# Swaps in a minibinder against acyl-[acyl-carrier-protein]--UDP-N-acetylglucosamine O-acyltransferase

The target is acyl-[acyl-carrier-protein]--UDP-N-acetylglucosamine O-acyltransferase from the spotted fever group.

Target sequence: MSIVIKTLEKNTVVKEIDLYGSNLSNDDIKNLSKIVKLNQISHLNLNSTSLDSEKIKILIEALADNTSLEYLSLNSIALKIEDLRILIDAIKNHPNLSSLALGSSAVGNKGAAIISELFHSKLPLKSLDIGQMNITAEGIDVIANNISSAKLMSLNLGYNNLRNEGVIKLLHALMANQYIIKN

Starting binder sequence: MRYRYSFDDDDFSFDPETLEVTMPLGTFGVLVLPLPDIGLNLVVVLAHDDDGLQIRWVQWIDEDDEFDIPDVN

All structures and binding outcomes described here are computed predictions, and none has been measured.

## Variant 1: N73Q

Swapping the binder's Asn73 for glutamine is predicted to be tolerated, with no clear gain over the starting design. This loop residue ends the chain, and neither amide holds a lasting contact with the target, so the extra methylene seems to reach nothing useful. The starting design remains the current lead.

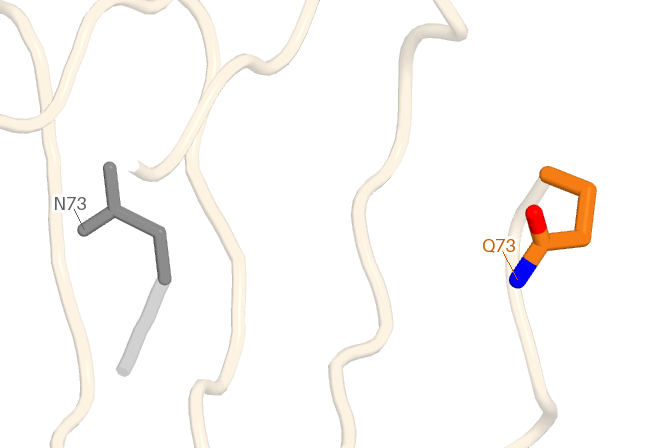
N73Q with the old binder laid onto the new pose, the old side chain gray and the new one orange; target residues are blue in close-ups, but none is near enough to appear here. The close-ups each come from a single predicted structure, whose polar contacts are dashed; the text counts only contacts that most of the models share.

## Variant 2: E20F

Predicted binding is about the same when phenylalanine replaces the binder's Glu20. From the third strand, both side chains rest against target Ile168. A ring might seem a better partner for isoleucine than an acid, but the methylenes of glutamate may already supply what this contact needs. The swap is not kept.

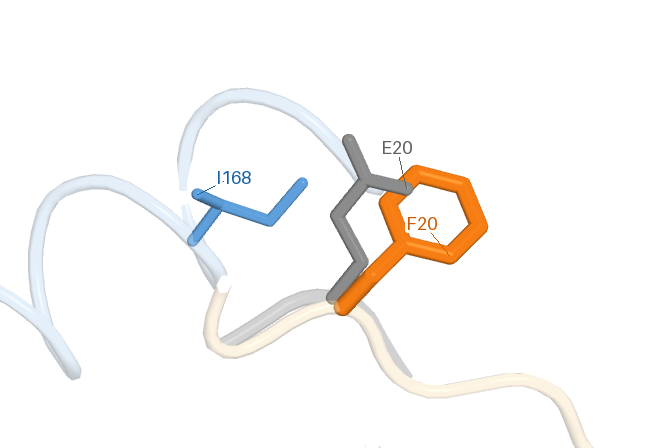
E20F beside target Ile168.

## Variant 3: P34I

Replacing the binder's Pro34 with isoleucine is predicted to be advantageous. The proline, in the fourth strand, only grazes target Met175, and isoleucine has no stable target contact. Elsewhere, binder Tyr3 now meets target Met175, and binder Gln59 meets target Ser154. Binder Trp60 leaves target Leu152, Ser154 and Leu174 for Gln178.

The benefit is probably indirect. Proline lacks the backbone NH used in sheet pairing, while beta-branched isoleucine suits a strand, so the sheet may present its other side chains better. This variant becomes the current lead.

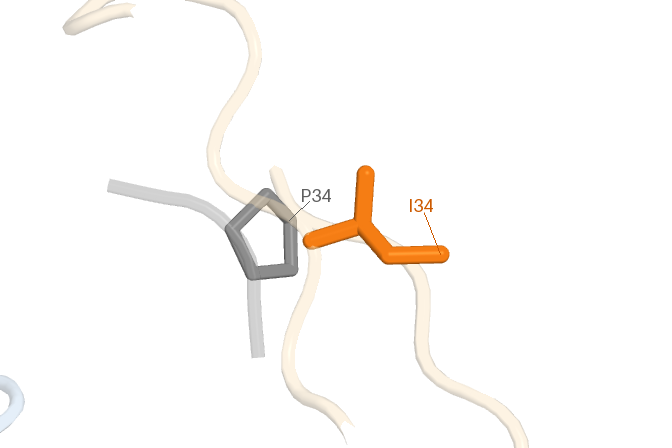
P34I, with no target residue near enough to be drawn.

## Variant 4: W57Q

With glutamine in place of the binder's Trp57, predicted binding is weaker than for the current lead. The tryptophan extends from the sixth strand across target Ser154, Leu155 and Asn156, which glutamine only brushes. Other contacts shift too, including the loss of packing between binder Ile55 and target Leu162. The broad indole likely covers this target strand in a way that a slim, flexible amide cannot. Trp57 stays.

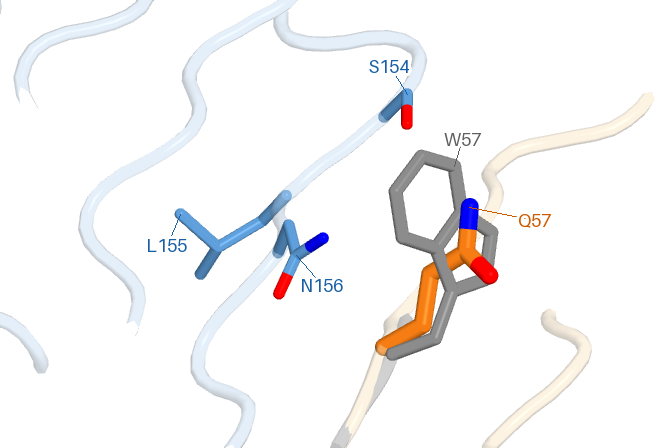
W57Q with target Ser154, Leu155 and Asn156.

## Variant 5: V58A

Trimming the binder's Val58 to alanine is predicted to be damaging. Both residues form a backbone hydrogen bond from the sixth strand to the backbone of target Leu155, but only valine reaches Leu174 on the target helix. A new hydrogen bond from binder Trp57 to target Ser154 does not make up the difference. The position appears to need nonpolar bulk as well as strand pairing, and the current lead keeps valine.

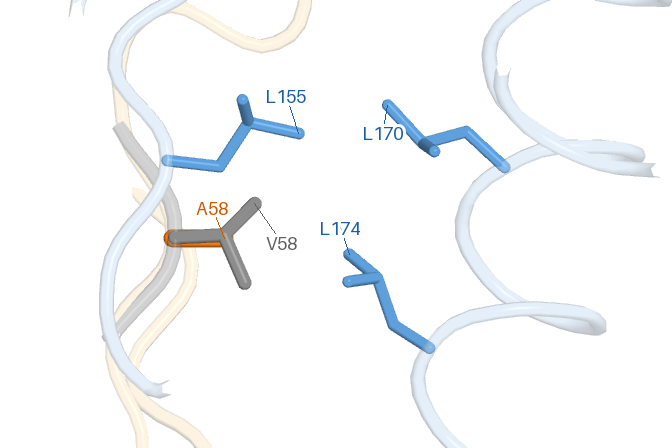
V58A among target Leu155, Leu170 and Leu174.

## Variant 6: L53F

Predicted binding is much weaker once the binder's Leu53 becomes phenylalanine. Leucine, in the sixth strand, pairs its backbone with that of target Arg163 and lies against target Asn164 and Val167. Phenylalanine retains only Asn164, to which its backbone now hydrogen bonds. The backbone of binder Asp51 also loses its bond to target Arg163. The rigid ring may fit poorly enough to pull this end of the strand away from its partner. The swap is dropped.

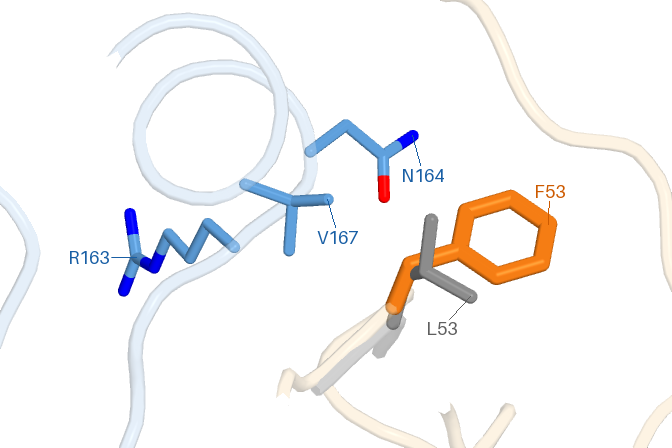
L53F near target Arg163, Asn164 and Val167.

## Variant 7: L33Y

Tyrosine in place of the binder's Leu33 is predicted to be damaging. Either residue contacts target Met175 from the fourth strand. With tyrosine, however, binder Tyr3 loses that methionine, and binder Trp60 moves from target Gln178 back to Leu152 and Leu174. A compact aliphatic side chain may fit around the methionine better than a larger, polar-tipped ring. The current lead is unchanged.

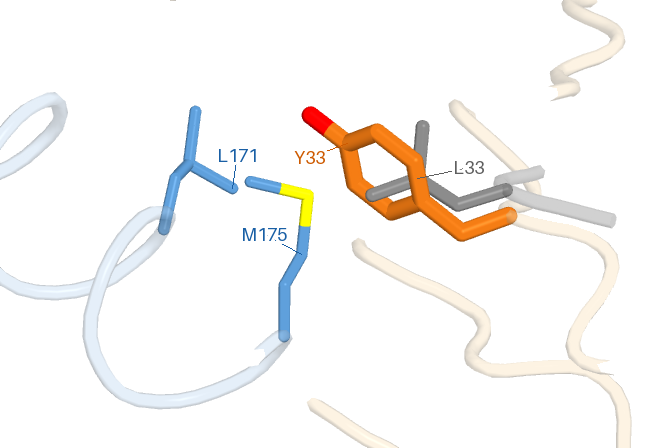
L33Y alongside target Leu171 and Met175.

## Variant 8: L33P

Turning the same binder leucine into proline makes predicted binding much weaker. Proline still touches target Met175, while binder Leu19 replaces binder Tyr3 as another partner of that residue. These modest changes do not explain so large a penalty. A likelier cause is that proline disrupts the fourth strand, which would agree with the gain from removing the proline next door. Leu33 is retained.

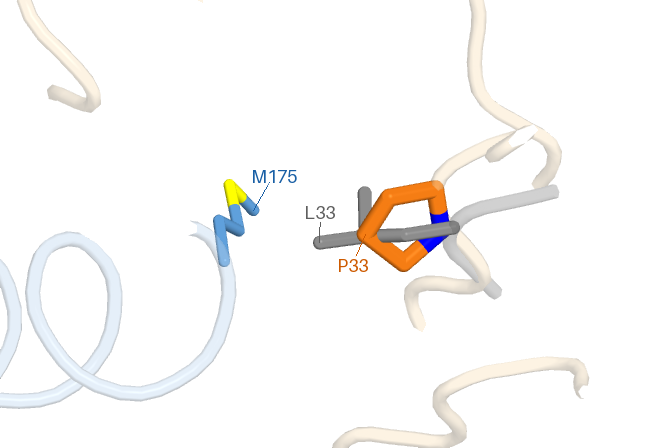
L33P next to target Met175.

## Variant 9: R56V

The swap of binder Arg56 to valine is predicted to be tolerated. Packing against target Gly158 and Tyr159 disappears, as does the contact between binder Tyr3 and target Met175. The hydrogen bonds joining this residue's backbone to the backbone of target Leu157 and Gly158 survive. This sixth-strand position therefore seems to contribute mostly through its main chain, which valine can hold in an extended shape. With no gain, the current lead keeps arginine.

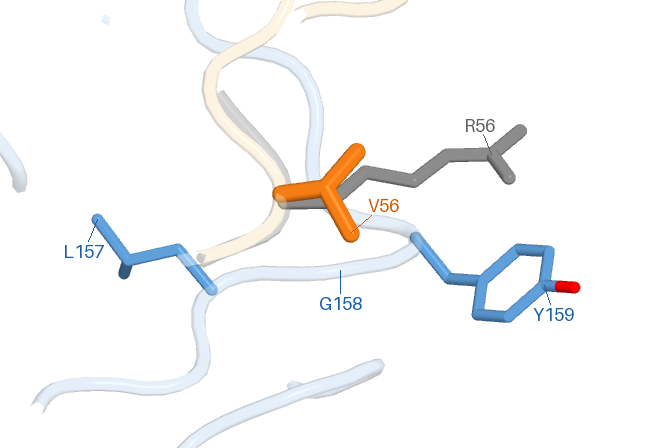
R56V with target Leu157, Gly158 and Tyr159.

## Variant 10: H48R

Changing the binder's His48 to arginine leaves predicted binding essentially level. Neither residue engages the target steadily from this spot on the fifth strand, so the added charge has no evident partner there. Binder Leu19 picks up target Met175, and the backbone of binder Asp51 loses its hydrogen bond to target Arg163, with no apparent net effect. The swap is not carried forward.

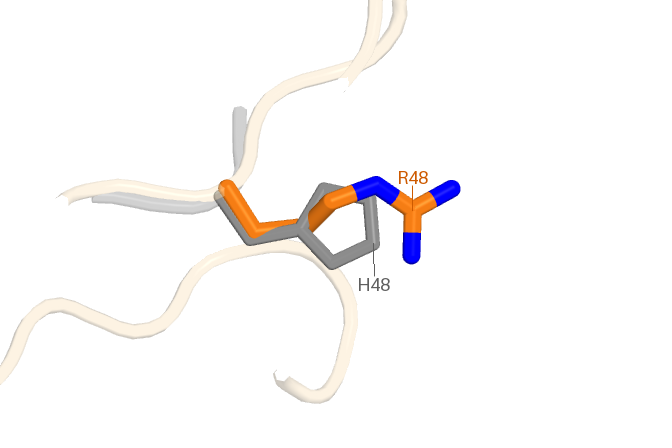
H48R, with no target residue within drawing distance.

## Variant 11: L53M

Methionine is predicted to be tolerated in place of the binder's Leu53. It preserves the backbone pairing with target Arg163 and the packing against target Asn164, although it gives up target Val167. Binder Leu19 also gains target Met175. Phenylalanine likewise loses the valine contact but fares far worse, which suggests that the backbone pairing matters more and that a flexible side chain can accommodate it. Leucine stays in the current lead.

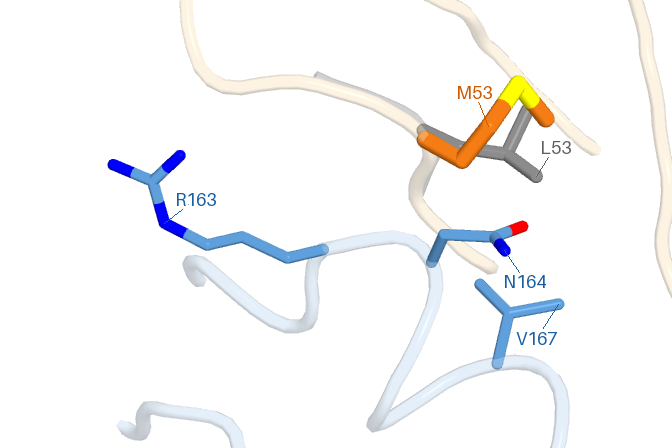
L53M beside target Arg163, Asn164 and Val167.

## Variant 12: D9G

Predicted binding is stronger when glycine replaces the binder's Asp9. This loop position has no persistent target contact before or after the swap. New hydrogen bonds appear elsewhere, from the backbone of binder Thr18 to target His172 and from binder Asn73 to target Tyr159.

Glycine may let the loop turn more easily, or removing a charge may ease repulsion in an acidic stretch of the binder. The contacts cannot distinguish these ideas. The current lead is now P34I+D9G.

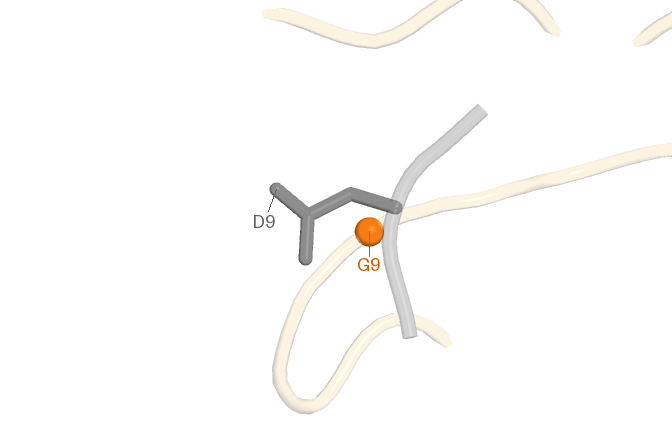
D9G, with no target residue close enough to show.

## Variant 13: I55L

Exchanging the binder's Ile55 for leucine is predicted to be damaging. Isoleucine projects from the sixth strand into a hydrophobic patch formed by target Leu162, Val167, Leu170 and Leu171. Leucine holds only Val167 and Leu170 of that patch. Binder Gln59 also loses a hydrogen bond to the backbone of target Met153, though binder Val58 gains packing with target Leu155. Since the two side chains are isomers, the position of the branch probably decides the fit. Ile55 stays.

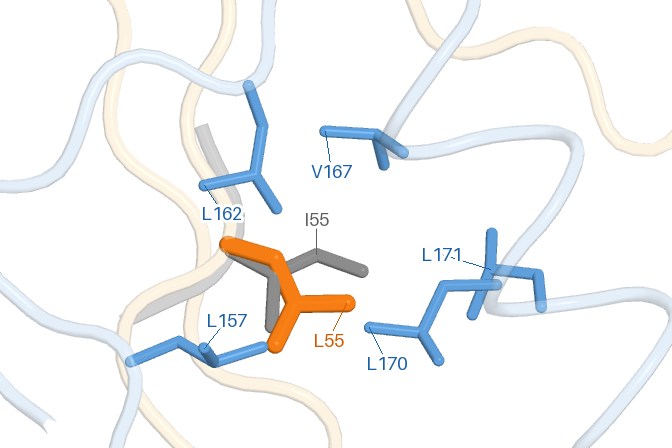
I55L among target Leu157, Leu162, Val167, Leu170 and Leu171.

## Variant 14: G52A

Alanine in place of the binder's Gly52 is predicted to be severely damaging. The glycine, in the loop just before the sixth strand, skims target Asn164, while alanine makes no lasting contact. Farther off, binder Thr18 loses its bond to target His172, and binder Ile38 leaves target Gln178 and Lys182. New contacts from binder Gln54 and Trp60 do not compensate. The loop may need backbone angles that only glycine adopts easily, so that even a methyl group shifts the pose. The current lead keeps glycine.

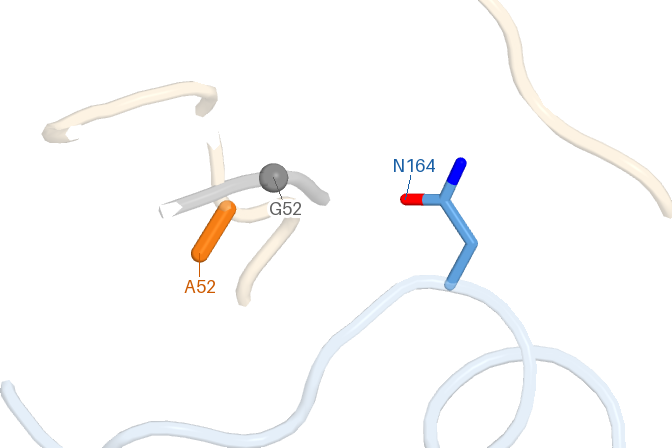
G52A near target Asn164.

## Variant 15: M1G

Predicted binding hardly moves when the binder's Met1 becomes glycine. Methionine makes only glancing contact with target Gln178 and Tyr179, and glycine still brushes the latter. At the other end of the binder, Asn73 now bonds to target Tyr159 through its backbone. The first side chain seems to contribute little, and the swap is not adopted.

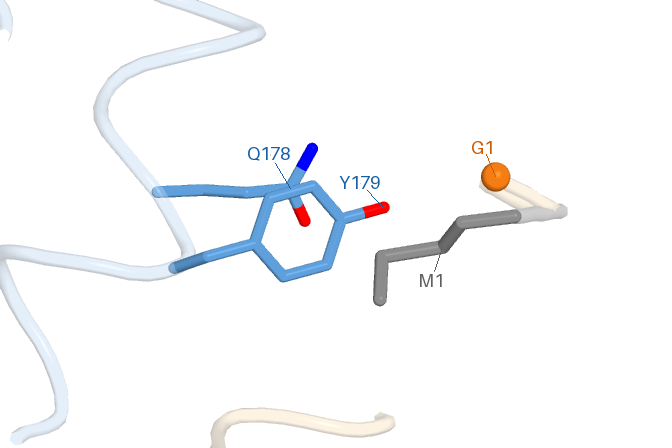
M1G with target Gln178 and Tyr179.

## Variant 16: L40F

Enlarging the binder's Leu40 to phenylalanine gives weaker predicted binding. Leucine, in the fifth strand, scarcely reaches target Ile181, whereas the ring settles against target Ile180, and binder Trp60 gains target Leu174. However, binder Ile38 loses target Gln178 and Lys182, and binder Thr18 loses its bond to target His172. The extra bulk may win a local contact by displacing the binder along the target helix. Leu40 is retained.

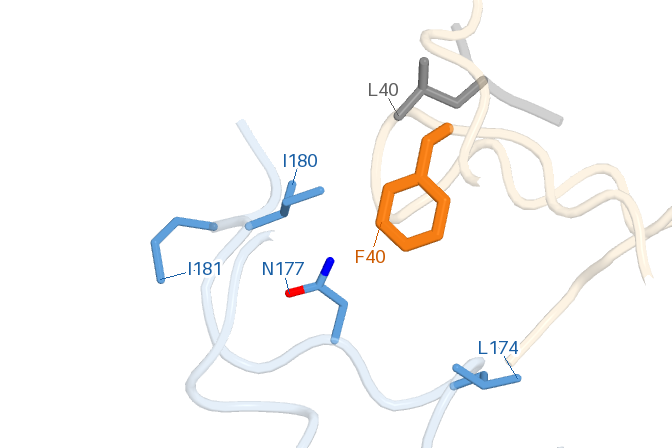
L40F alongside target Leu174, Asn177, Ile180 and Ile181.

## Variant 17: Y3F

The swap of binder Tyr3 to phenylalanine is predicted to be highly damaging. The ring still rests on target Met175 from its loop, but the hydrogen bonds from binder Thr18 to target His172 and from binder Asn73 to target Tyr159 vanish. Only a hydroxyl is removed, and the residue's own target contacts do not account for the loss. That group might help organize the binder itself. The current lead keeps tyrosine.

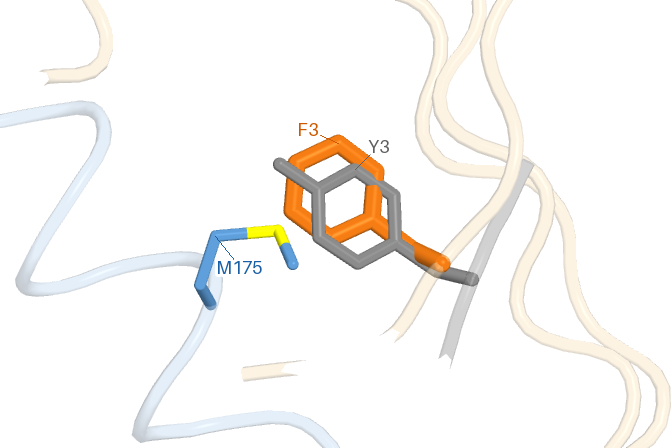
Y3F next to target Met175.

## Variant 18: L53V

With valine replacing the binder's Leu53, predicted binding is weaker. Leucine's backbone hydrogen bonds to target Arg163 and Asn164 are lost along with its close packing, leaving faint contact with target Leu162 and Val167. Nearby, binder Gln54 loses its hydrogen bond to target Asn161, and binder Ile55 loses target Leu162. Across phenylalanine, methionine and valine, only the tolerated swap preserves pairing with target Arg163, so valine may be too short, or branch too early, to seat the strand. It is not kept.

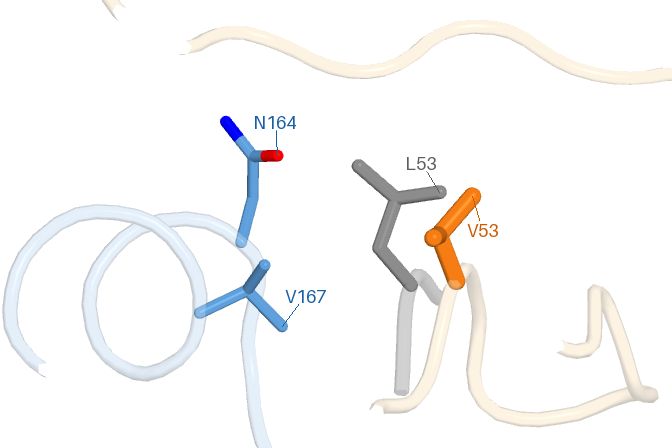
L53V beside target Asn164 and Val167.

## The resulting design: P34I+D9G

The best design overall carries P34I+D9G, and its predicted binding is much stronger than that of the starting design, with a confidently modelled interface. Neither new residue makes steady contact with the target, so both probably act through the binder's own shape.

Final binder sequence: MRYRYSFDGDDFSFDPETLEVTMPLGTFGVLVLILPDIGLNLVVVLAHDDDGLQIRWVQWIDEDDEFDIPDVN

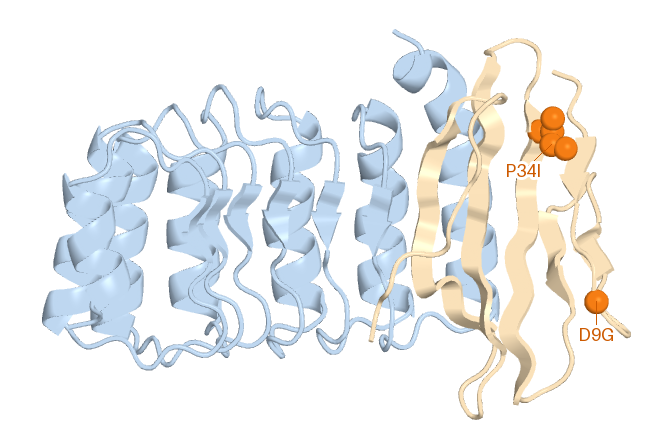
The whole final complex, with the target pale blue, the binder pale orange and the positions changed by P34I+D9G as orange spheres.

## What this target wants from a binder

The predictions favor a binder strand, here residues 53 to 60, that pairs with the target backbone at Met153, Leu155, Leu157, Gly158 and Arg163 while fitting nonpolar side chains against the neighboring helix. On the binder, position 53 does best with leucine or methionine, 55 with isoleucine and 58 with valine, while 57 favors the broad ring of tryptophan over the target strand. Position 56 accepts arginine or valine with its backbone bonds intact. Binder Gln54, Gln59 and Trp60 add further contacts, but no swap probes them.

Around target Met175 and the end of its helix, the predictions favor leucine at binder positions 33 and 40 and tyrosine, hydroxyl included, at position 3. Behind the interface, they favor strand-forming isoleucine at 34 and glycine at loop positions 9 and 52. The swaps tried at binder positions 1, 20, 48 and 73 make little difference.

The predictions argue against proline in the binder's fourth strand, aromatic rings in place of its leucines at 33, 40 and 53, and smaller side chains at 53, 57 and 58. Even conservative swaps call for care, since I55L weakens predicted binding and G52A and Y3F each weaken it greatly.